# Side-chain swaps in a minibinder against a Dictyoglomus acyltransferase

The target is a phospholipid/glycerol acyltransferase from Dictyoglomus.

Target sequence: MKRRKYSTKFQFFVYKSIAGVIKVLLKRIYKLEINGLENVPLEGPVIIAPNHRSSLDVLAIAVSLPRPIKALGKVERFKYPLLGRFAQYLGGIPVERGHADLSAVKGGIEVLKRGEILLIFPEGTRLRLEKKDIKPKRGIGYFAAKMKVPVVPTAIIGADCIWPPEKKLPALKGRIKVIFLQPVYYEGEPDRIKEEEFTNKIMSQIEEVLRRESLNHEAN

Starting binder: MSLIERNAFSLYRSVVSFAENGDVDEESGRILASLNSREFIRVLQEMMDLAEDDGYDVDDFLDDFDRFFRRLAEEGKLSEEDADAKIYYL

The predicted pose of the binder on its target:
Amino acid sequence: MKRRKYSTKFQFFVYKSIAGVIKVLLKRIYKLEINGLENVPLEGPVIIAPNHRSSLDVLAIAVSLPRPIKALGKVERFKYPLLGRFAQYLGGIPVERGHADLSAVKGGIEVLKRGEILLIFPEGTRLRLEKKDIKPKRGIGYFAAKMKVPVVPTAIIGADCIWPPEKKLPALKGRIKVIFLQPVYYEGEPDRIKEEEFTNKIMSQIEEVLRRESLNHEAN
Amino acid sequence: MSLIERNAFSLYRSVVSFAENGDVDEESGRILASLNSREFIRVLQEMMDLAEDDGYDVDDFLDDFDRFFRRLAEEGKLSEEDADAKIYYL
């Protein structure tokens, strides 16, 4: 019996089919609301920069977009067959536990060079060291400055109430909202201080939206 | 002194000299290119400790180190591919 290799078009079709099923489930069970999708370019390299509070964050973003994404950093490993396979396709670049992995940064650059969507949490990944942690201050600003690509700040609301990282199973109810903000561009030459300021700007925009959405929840 | 400590001290002195004089050396480029992920992180931590001991503001030191890295790449003493991933963590 000869095994057939699946074509790239077939793998993409399988991806879109799984994403479609997950999207319907999130809409039906958690009333997934997607705002600002027009802010995400339809073609070319893009960085999606979300807040991160839940095991569902990457999945919610991935199913909201019409284009496949790749995540920089550790993508949550799920035990469910379809969800686990989908998470593996998102291609979270593996990071050795307790250690920085320079290959992850190189992998992120390559995703953007191919004209694809890269998901990066704005603060980046801490370096775990024997004596103290080093937090990369430039974070997402490094990629924005180097690659000259649009960065779409993204607010995810409600996912942390449904599936906080310490829980094995998601709650049976809750609401998820994904908001894509207007693209932000890094201007000027690469510079460590300016790259950090860019990252802080992205984080501030997301936090303002999260604050506004929290007040709306309390009013209701 | 361990190899990590020797490399950290050598690189630290080179960054200080760069901050004062603007010169870069080929040996620093070779050291940085030879370091894997774990080695680089340990060297970086030791360099930061040296900066603190000397009263060198760590943020200013990291900024000077970033410029030193970029200068090494500009002068061909370190490939941009070898530099890019390490620069991210400064």

All structures and effects on binding described here are computed, not measured.

## Trial 1

The binder receives L44I, A85V, I87F and Y89K. Its Leu44 touches target Ile134, Ala85 meets target Leu102, Val105 and Lys106, and Ile87 contacts target Arg138 and Tyr142. Its Tyr89 lies among target Ala100, Leu102, Val105, Leu127 and Pro136.

For predicted binding, the swaps are very harmful and are discarded. No reliable complex emerges. Placing a charged lysine among nonpolar residues is a plausible cause, although the other swaps may contribute.

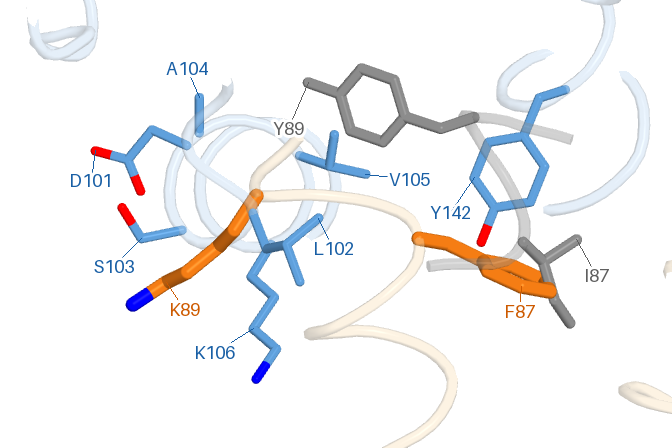
Y89K and I87F laid onto the earlier pose near target Leu102, Val105 and Tyr142, with old side chains gray, new ones orange and target residues blue. Each close-up shows one of several predicted models, with close polar atoms joined by dashes; the text follows the consensus of the predictions, so the two can differ.

## Trial 2

The swaps are D23G, I41M and K86R. Binder Asp23 has no lasting target contact, Ile41 rests on target Ala100, Leu127 and Leu129, and Lys86 on target Leu102.

Judged against the starting design, they confer essentially no change in predicted binding and are not kept. Met41 trades target Ala100 for Ile134, while Arg86 still touches target Leu102. Both preserve their predecessors' chemistry, which may explain the tolerance.

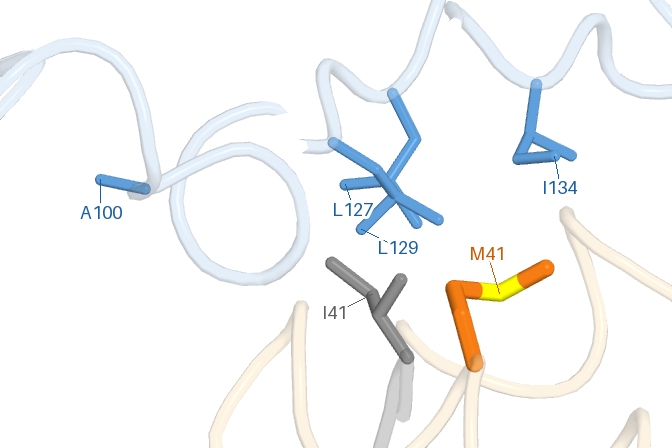
I41M beside target Ala100, Leu127, Leu129 and Ile134.

## Trial 3

The binder is altered by E39Q, F40W, R42Q and L90V. Its Glu39 and Phe40 lack stable target contacts, Arg42 grazes target Glu130, and the terminal Leu90 makes a backbone hydrogen bond to target Arg192.

Its predicted grip is thereby greatly loosened, and the starting design stays. The variant cannot be placed with confidence. A bulky tryptophan might disturb the binder's fold, but the contacts identify no cause.

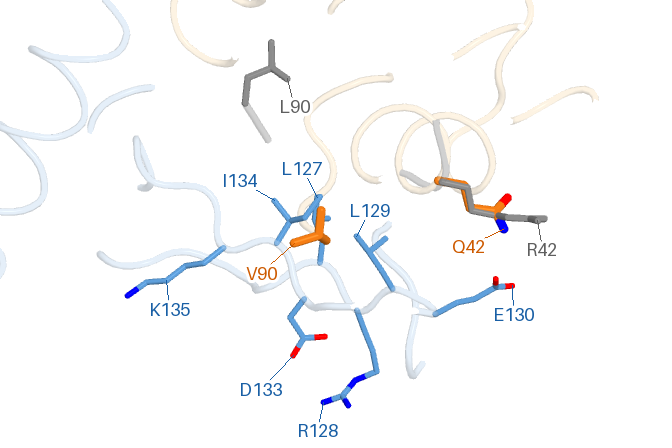
L90V and R42Q overlaid on the earlier pose, with target Leu129, Glu130 and Ile134.

## Trial 4

This trial combines L44E, D49E, A85D and L90D. Binder Leu44 touches target Ile134, Asp49 brushes target Lys131 and Lys132, Ala85 sits against target Leu102, Val105 and Lys106, and Leu90 bonds to target Arg192.

Predicted binding strength seems far lower than for the starting design, so the variant is dropped. It has no dependable bound arrangement. Three nonpolar residues become acids, and burying Asp85 against target Leu102 and Val105 could be especially costly.

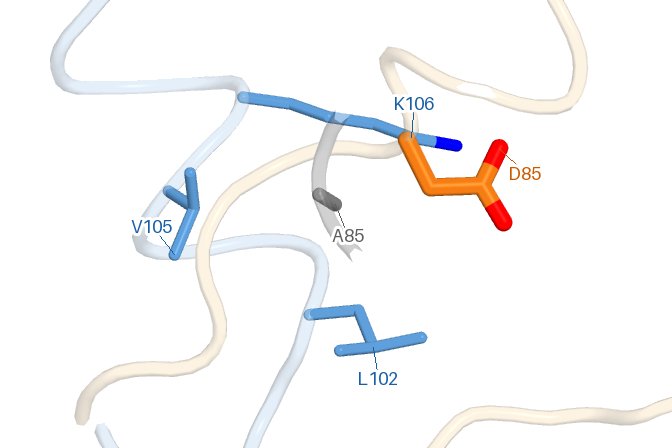
A85D overlaid on the earlier pose beside target Leu102, Val105 and Lys106.

## Trial 5

E81K changes a binder glutamate that skims target Lys106, and L90A shortens the leucine whose backbone bonds to target Arg192.

For modelled binding, the pair is severely harmful and is rejected. No convincing complex forms. Repulsion between the new lysine and target Lys106 is one possible reason, and lost bulk at the binder's terminus is another.

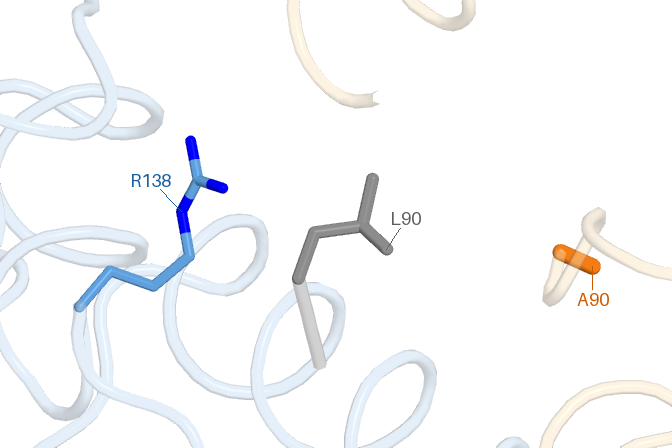
L90A overlaid on the earlier pose near target Arg138.

## Trial 6

The swaps are I41M, M48K, K86R and Y89F. Binder Ile41 touches target Ala100, Leu127 and Leu129, Met48 grazes target Ile134, and Lys86 meets target Leu102. Binder Tyr89 occupies the nonpolar patch around target Val105.

Judged against the starting design, the set confers improved predicted binding and is carried forward. Phe89 retains target Leu102, Val105, Leu127 and Pro136, and Met41 keeps only target Leu129. Lys48 has no lasting partner, while Arg86 stays on target Leu102, near the like-charged Lys106.

Because I41M and K86R brought no gain alongside D23G, Y89F or M48K is the likelier contributor. Phenylalanine may suit the patch by offering a ring without a hydroxyl to strip of water.

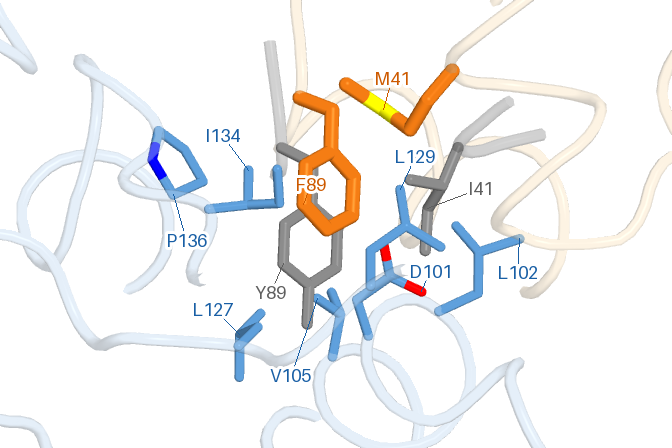
Y89F and I41M with target Leu102, Val105, Leu127, Leu129 and Pro136.

## Trial 7

The binder is altered by E81R and I87V. Its Glu81 lies near the like-charged target Glu110, while Ile87 leans on target Tyr142 and bonds through its backbone to target Arg138.

Its modelled grip is loosened, and neither swap is kept. Yet Arg81 forms a salt bridge with target Glu110 and Val87 retains both partners, so the contacts do not explain the loss. Valine may cover the tyrosine less fully, or a positive residue at 81 may be unfavorable near target Lys106.

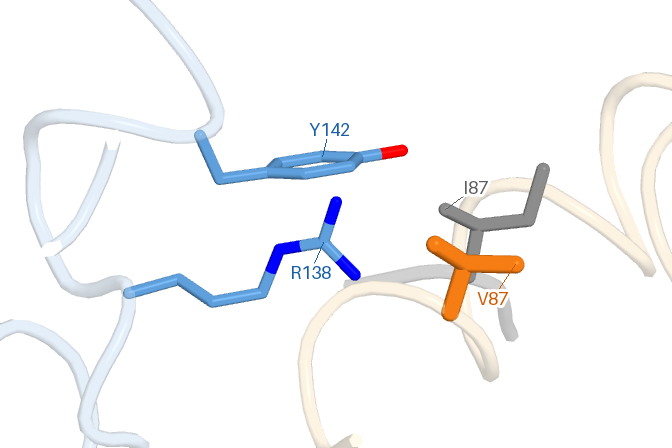
I87V beside target Arg138 and Tyr142.

## Trial 8

R13Q, E52A and E80Q neutralize three binder residues, none in sustained contact with the target.

Computed binding strength seems higher than for the best design so far, and all three are adopted. The replacements make no sustained contacts either, so any explanation, such as altered charge balance or helix stability, is indirect.

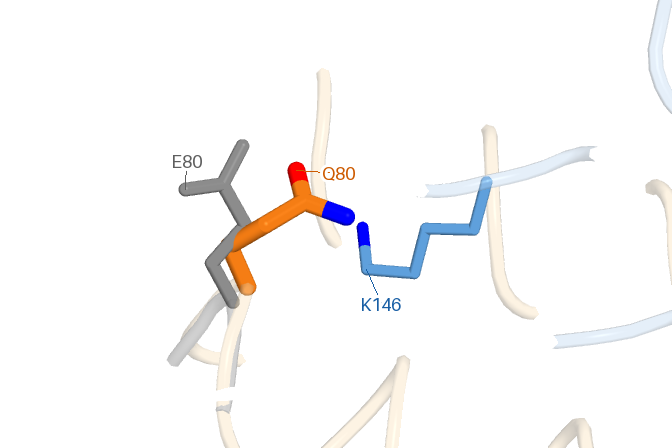
E80Q shown with target Lys146.

## Trial 9

The swaps are R38Y, R70H, Q80A and D82G. Binder Arg38 brushes target Leu129, Arg70 sits near target Arg138, Gln80 has no regular partner, and Asp82 forms a salt bridge with target Lys106.

For predicted binding, the combination is very harmful and is set aside. Its placement on the target is uncertain. Gly82 cannot form the salt bridge and may destabilize the main contact helix, perhaps outweighing any relief of repulsion at binder position 70.

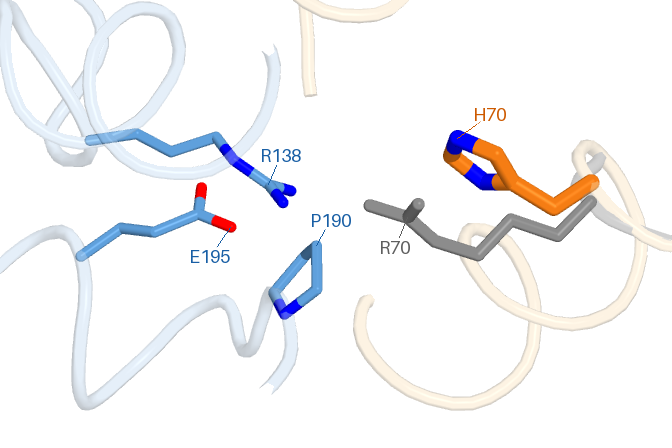
R70H overlaid on the earlier pose near target Arg138, Pro190 and Glu195.

## Trial 10

This trial makes M41I, D59E and F89Y. Binder Met41 now touches target Leu127 and Ile134, and Asp59 holds target Arg192 by a salt bridge and a backbone hydrogen bond. Binder Phe89 contacts target Asp101, Leu102, Val105, Leu127 and Pro136.

Judged against the best design so far, the swaps confer diminished predicted binding and are discarded. Ile41 adds target Leu129 and Glu59 adds a bridge to target Lys137, while Tyr89 loses target Asp101. Target Lys106 switches its bridge from binder Asp82 to Glu81. The result fits a preference for phenylalanine at 89 without isolating it.

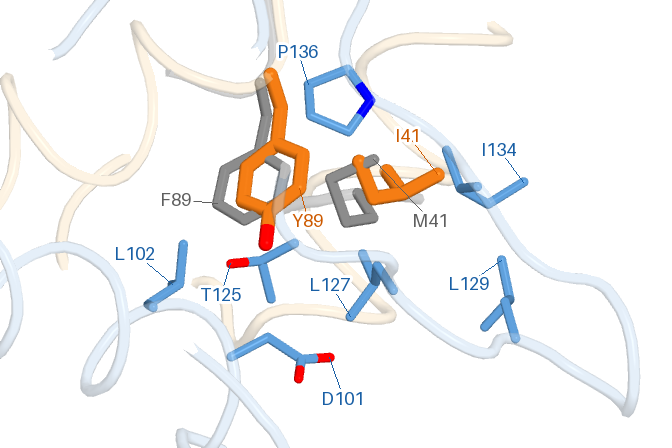
F89Y and M41I with target Asp101, Leu102, Leu127, Ile134 and Pro136.

## Trial 11

The binder is altered by F69L and L90V. Its Phe69 makes no persistent target contact, and Leu90 now only skims target Arg138 and Arg192.

Its predicted grip is tightened, and both swaps are retained. Val90 makes a backbone hydrogen bond to target Arg192, although binder Ile87 loses its bond to target Arg138. Valine may seat the terminus better, or Leu69 may adjust the binder's internal packing. The loss in trial 3 therefore probably depended on the context of L90V.

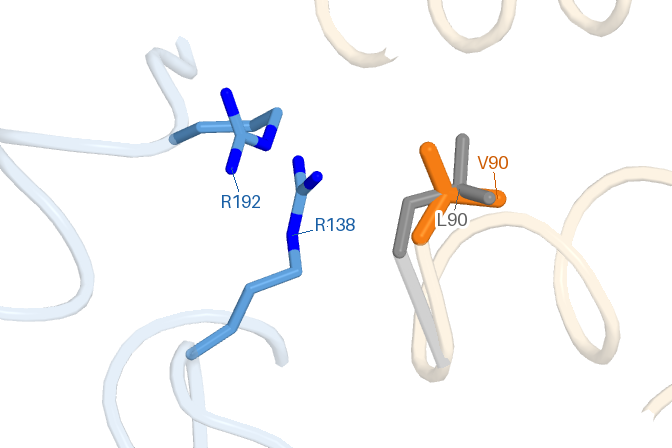
L90V beside target Arg138 and Arg192.

## Trial 12

The swaps are Q13R, M41I, Y56R and D60A. Of these binder residues, only Met41 consistently touches the target, at Leu127.

Predicted binding strength seems about level with the best design so far, which stays. Ile41 keeps the same partner. Binder Asp59 gains a bridge to target Lys137, while binder Asn36 and Ser37 leave target His99. Position 41 appears to accept either hydrophobic residue.

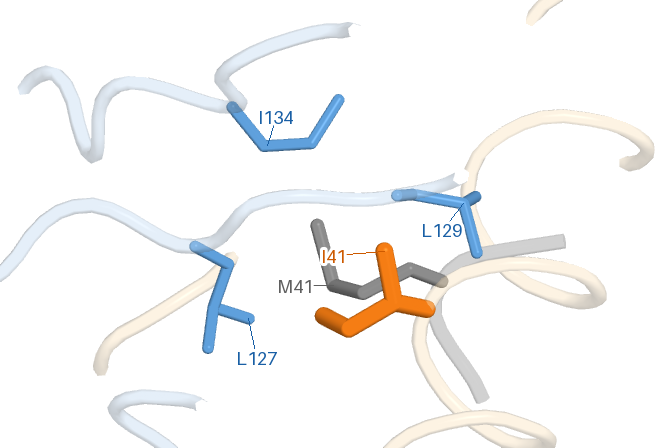
M41I with target Leu127, Leu129 and Ile134.

## Trial 13

S17R and A52D change binder residues without stable target partners. R86M replaces an arginine lying on target Leu102, close to target Lys106.

For computed binding, the swaps are essentially inconsequential and are not kept. Met86 retains target Leu102 without the charge repulsion, and binder Phe40 joins it there, but contacts with target His99 are lost. A long aliphatic stretch may matter more than charge at 86.

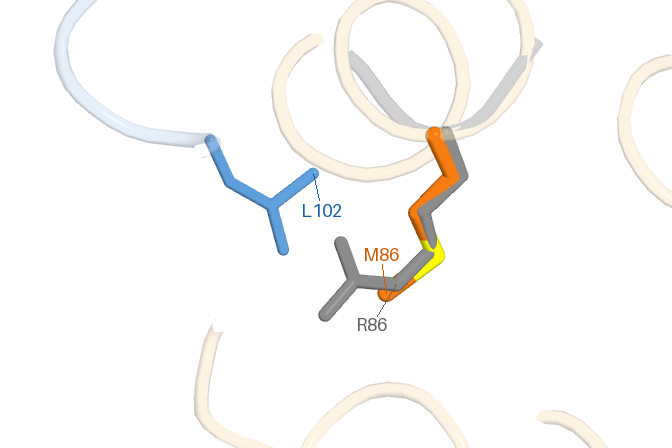
R86M against target Leu102.

## Trial 14

This trial combines D66A, D84A and R86Y. Binder Asp66 forms a salt bridge with target Arg138. Binder Asp84 bridges to target Lys146, touches target Ile109 and makes a backbone bond to target Tyr142, while binder Arg86 rests on target Leu102.

Judged against the best design so far, the set confers greatly diminished predicted binding and is rejected. Ala66 scarcely reaches target Arg138, Ala84 keeps its backbone bond and some packing, and Tyr86 stays on target Leu102. Losing two salt bridges is the likeliest reason, though no swap is tested alone.

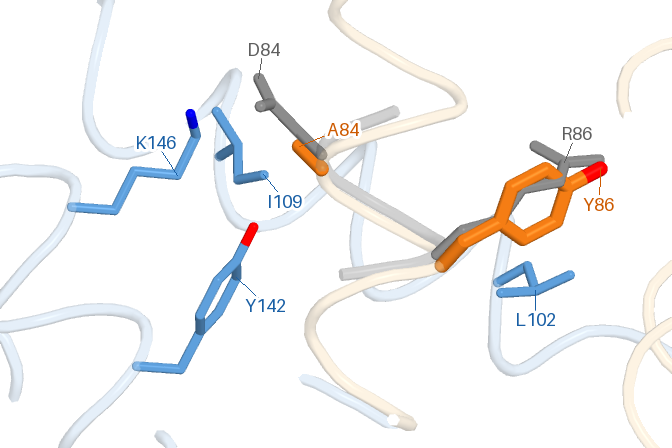
D84A and R86Y with target Leu102, Ile109, Tyr142 and Lys146.

## Trial 15

The binder is altered by Y88T and V90Q. Its Tyr88 nestles among target Val105, Pro136, Gly139, Tyr142 and Phe143, and hydrogen-bonds to the backbone of target Thr125. Its Val90 bonds to target Arg192.

Its expected grip is sharply loosened, and the swaps are dropped. No trustworthy complex is obtained. Threonine is probably too short to fill the tyrosine's pocket, although the polar Gln90 may also contribute.

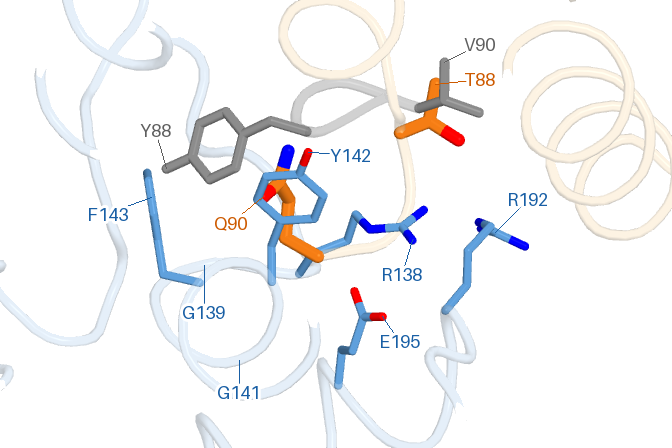
Y88T and V90Q overlaid on the earlier pose near target Gly139, Tyr142, Phe143 and Arg192.

## The resulting design and the target's preferences

The best design overall comes from trial 11 and is predicted to bind far better than the start, with a confidently modelled interface. It carries R13Q, I41M, M48K, E52A, F69L, E80Q, K86R, Y89F and L90V.

Final binder: MSLIERNAFSLYQSVVSFAENGDVDEESGRILASLNSREFMRVLQEMKDLAADDGYDVDDFLDDFDRFLRRLAEEGKLSQEDADARIYFV

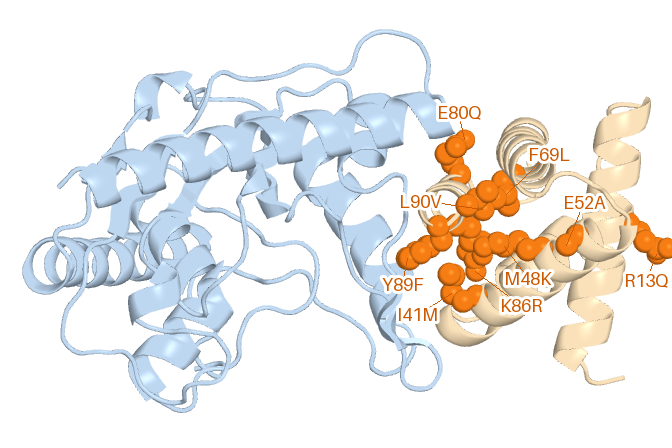
The final complex, with the target pale blue, the binder pale orange and side chains that differ from the start as orange spheres.

The predictions favor a nonpolar face on the binder's last helix, although each positional preference is inferred from combined swaps. Binder Tyr88 fills the pocket by target Tyr142 and Phe143, Phe89 and a small Ala85 cover target Leu102 and Val105, and Ile87 rests on target Tyr142. Valine suits the binder's terminus when accompanied by Leu69. Binder position 41 accepts isoleucine or methionine, and 86 accepts lysine, arginine or methionine.

Around this core, the predictions favor acids facing basic residues: binder Asp59 and Asp63 with target Arg192, and binder Asp66, Asp82 and Asp84 with target Arg138, Lys106 and Lys146, respectively. They disfavor designs that remove the latter salt bridges, put charge at binder positions 85 or 89, make 81 positive, or shrink the aromatic side chain at 88.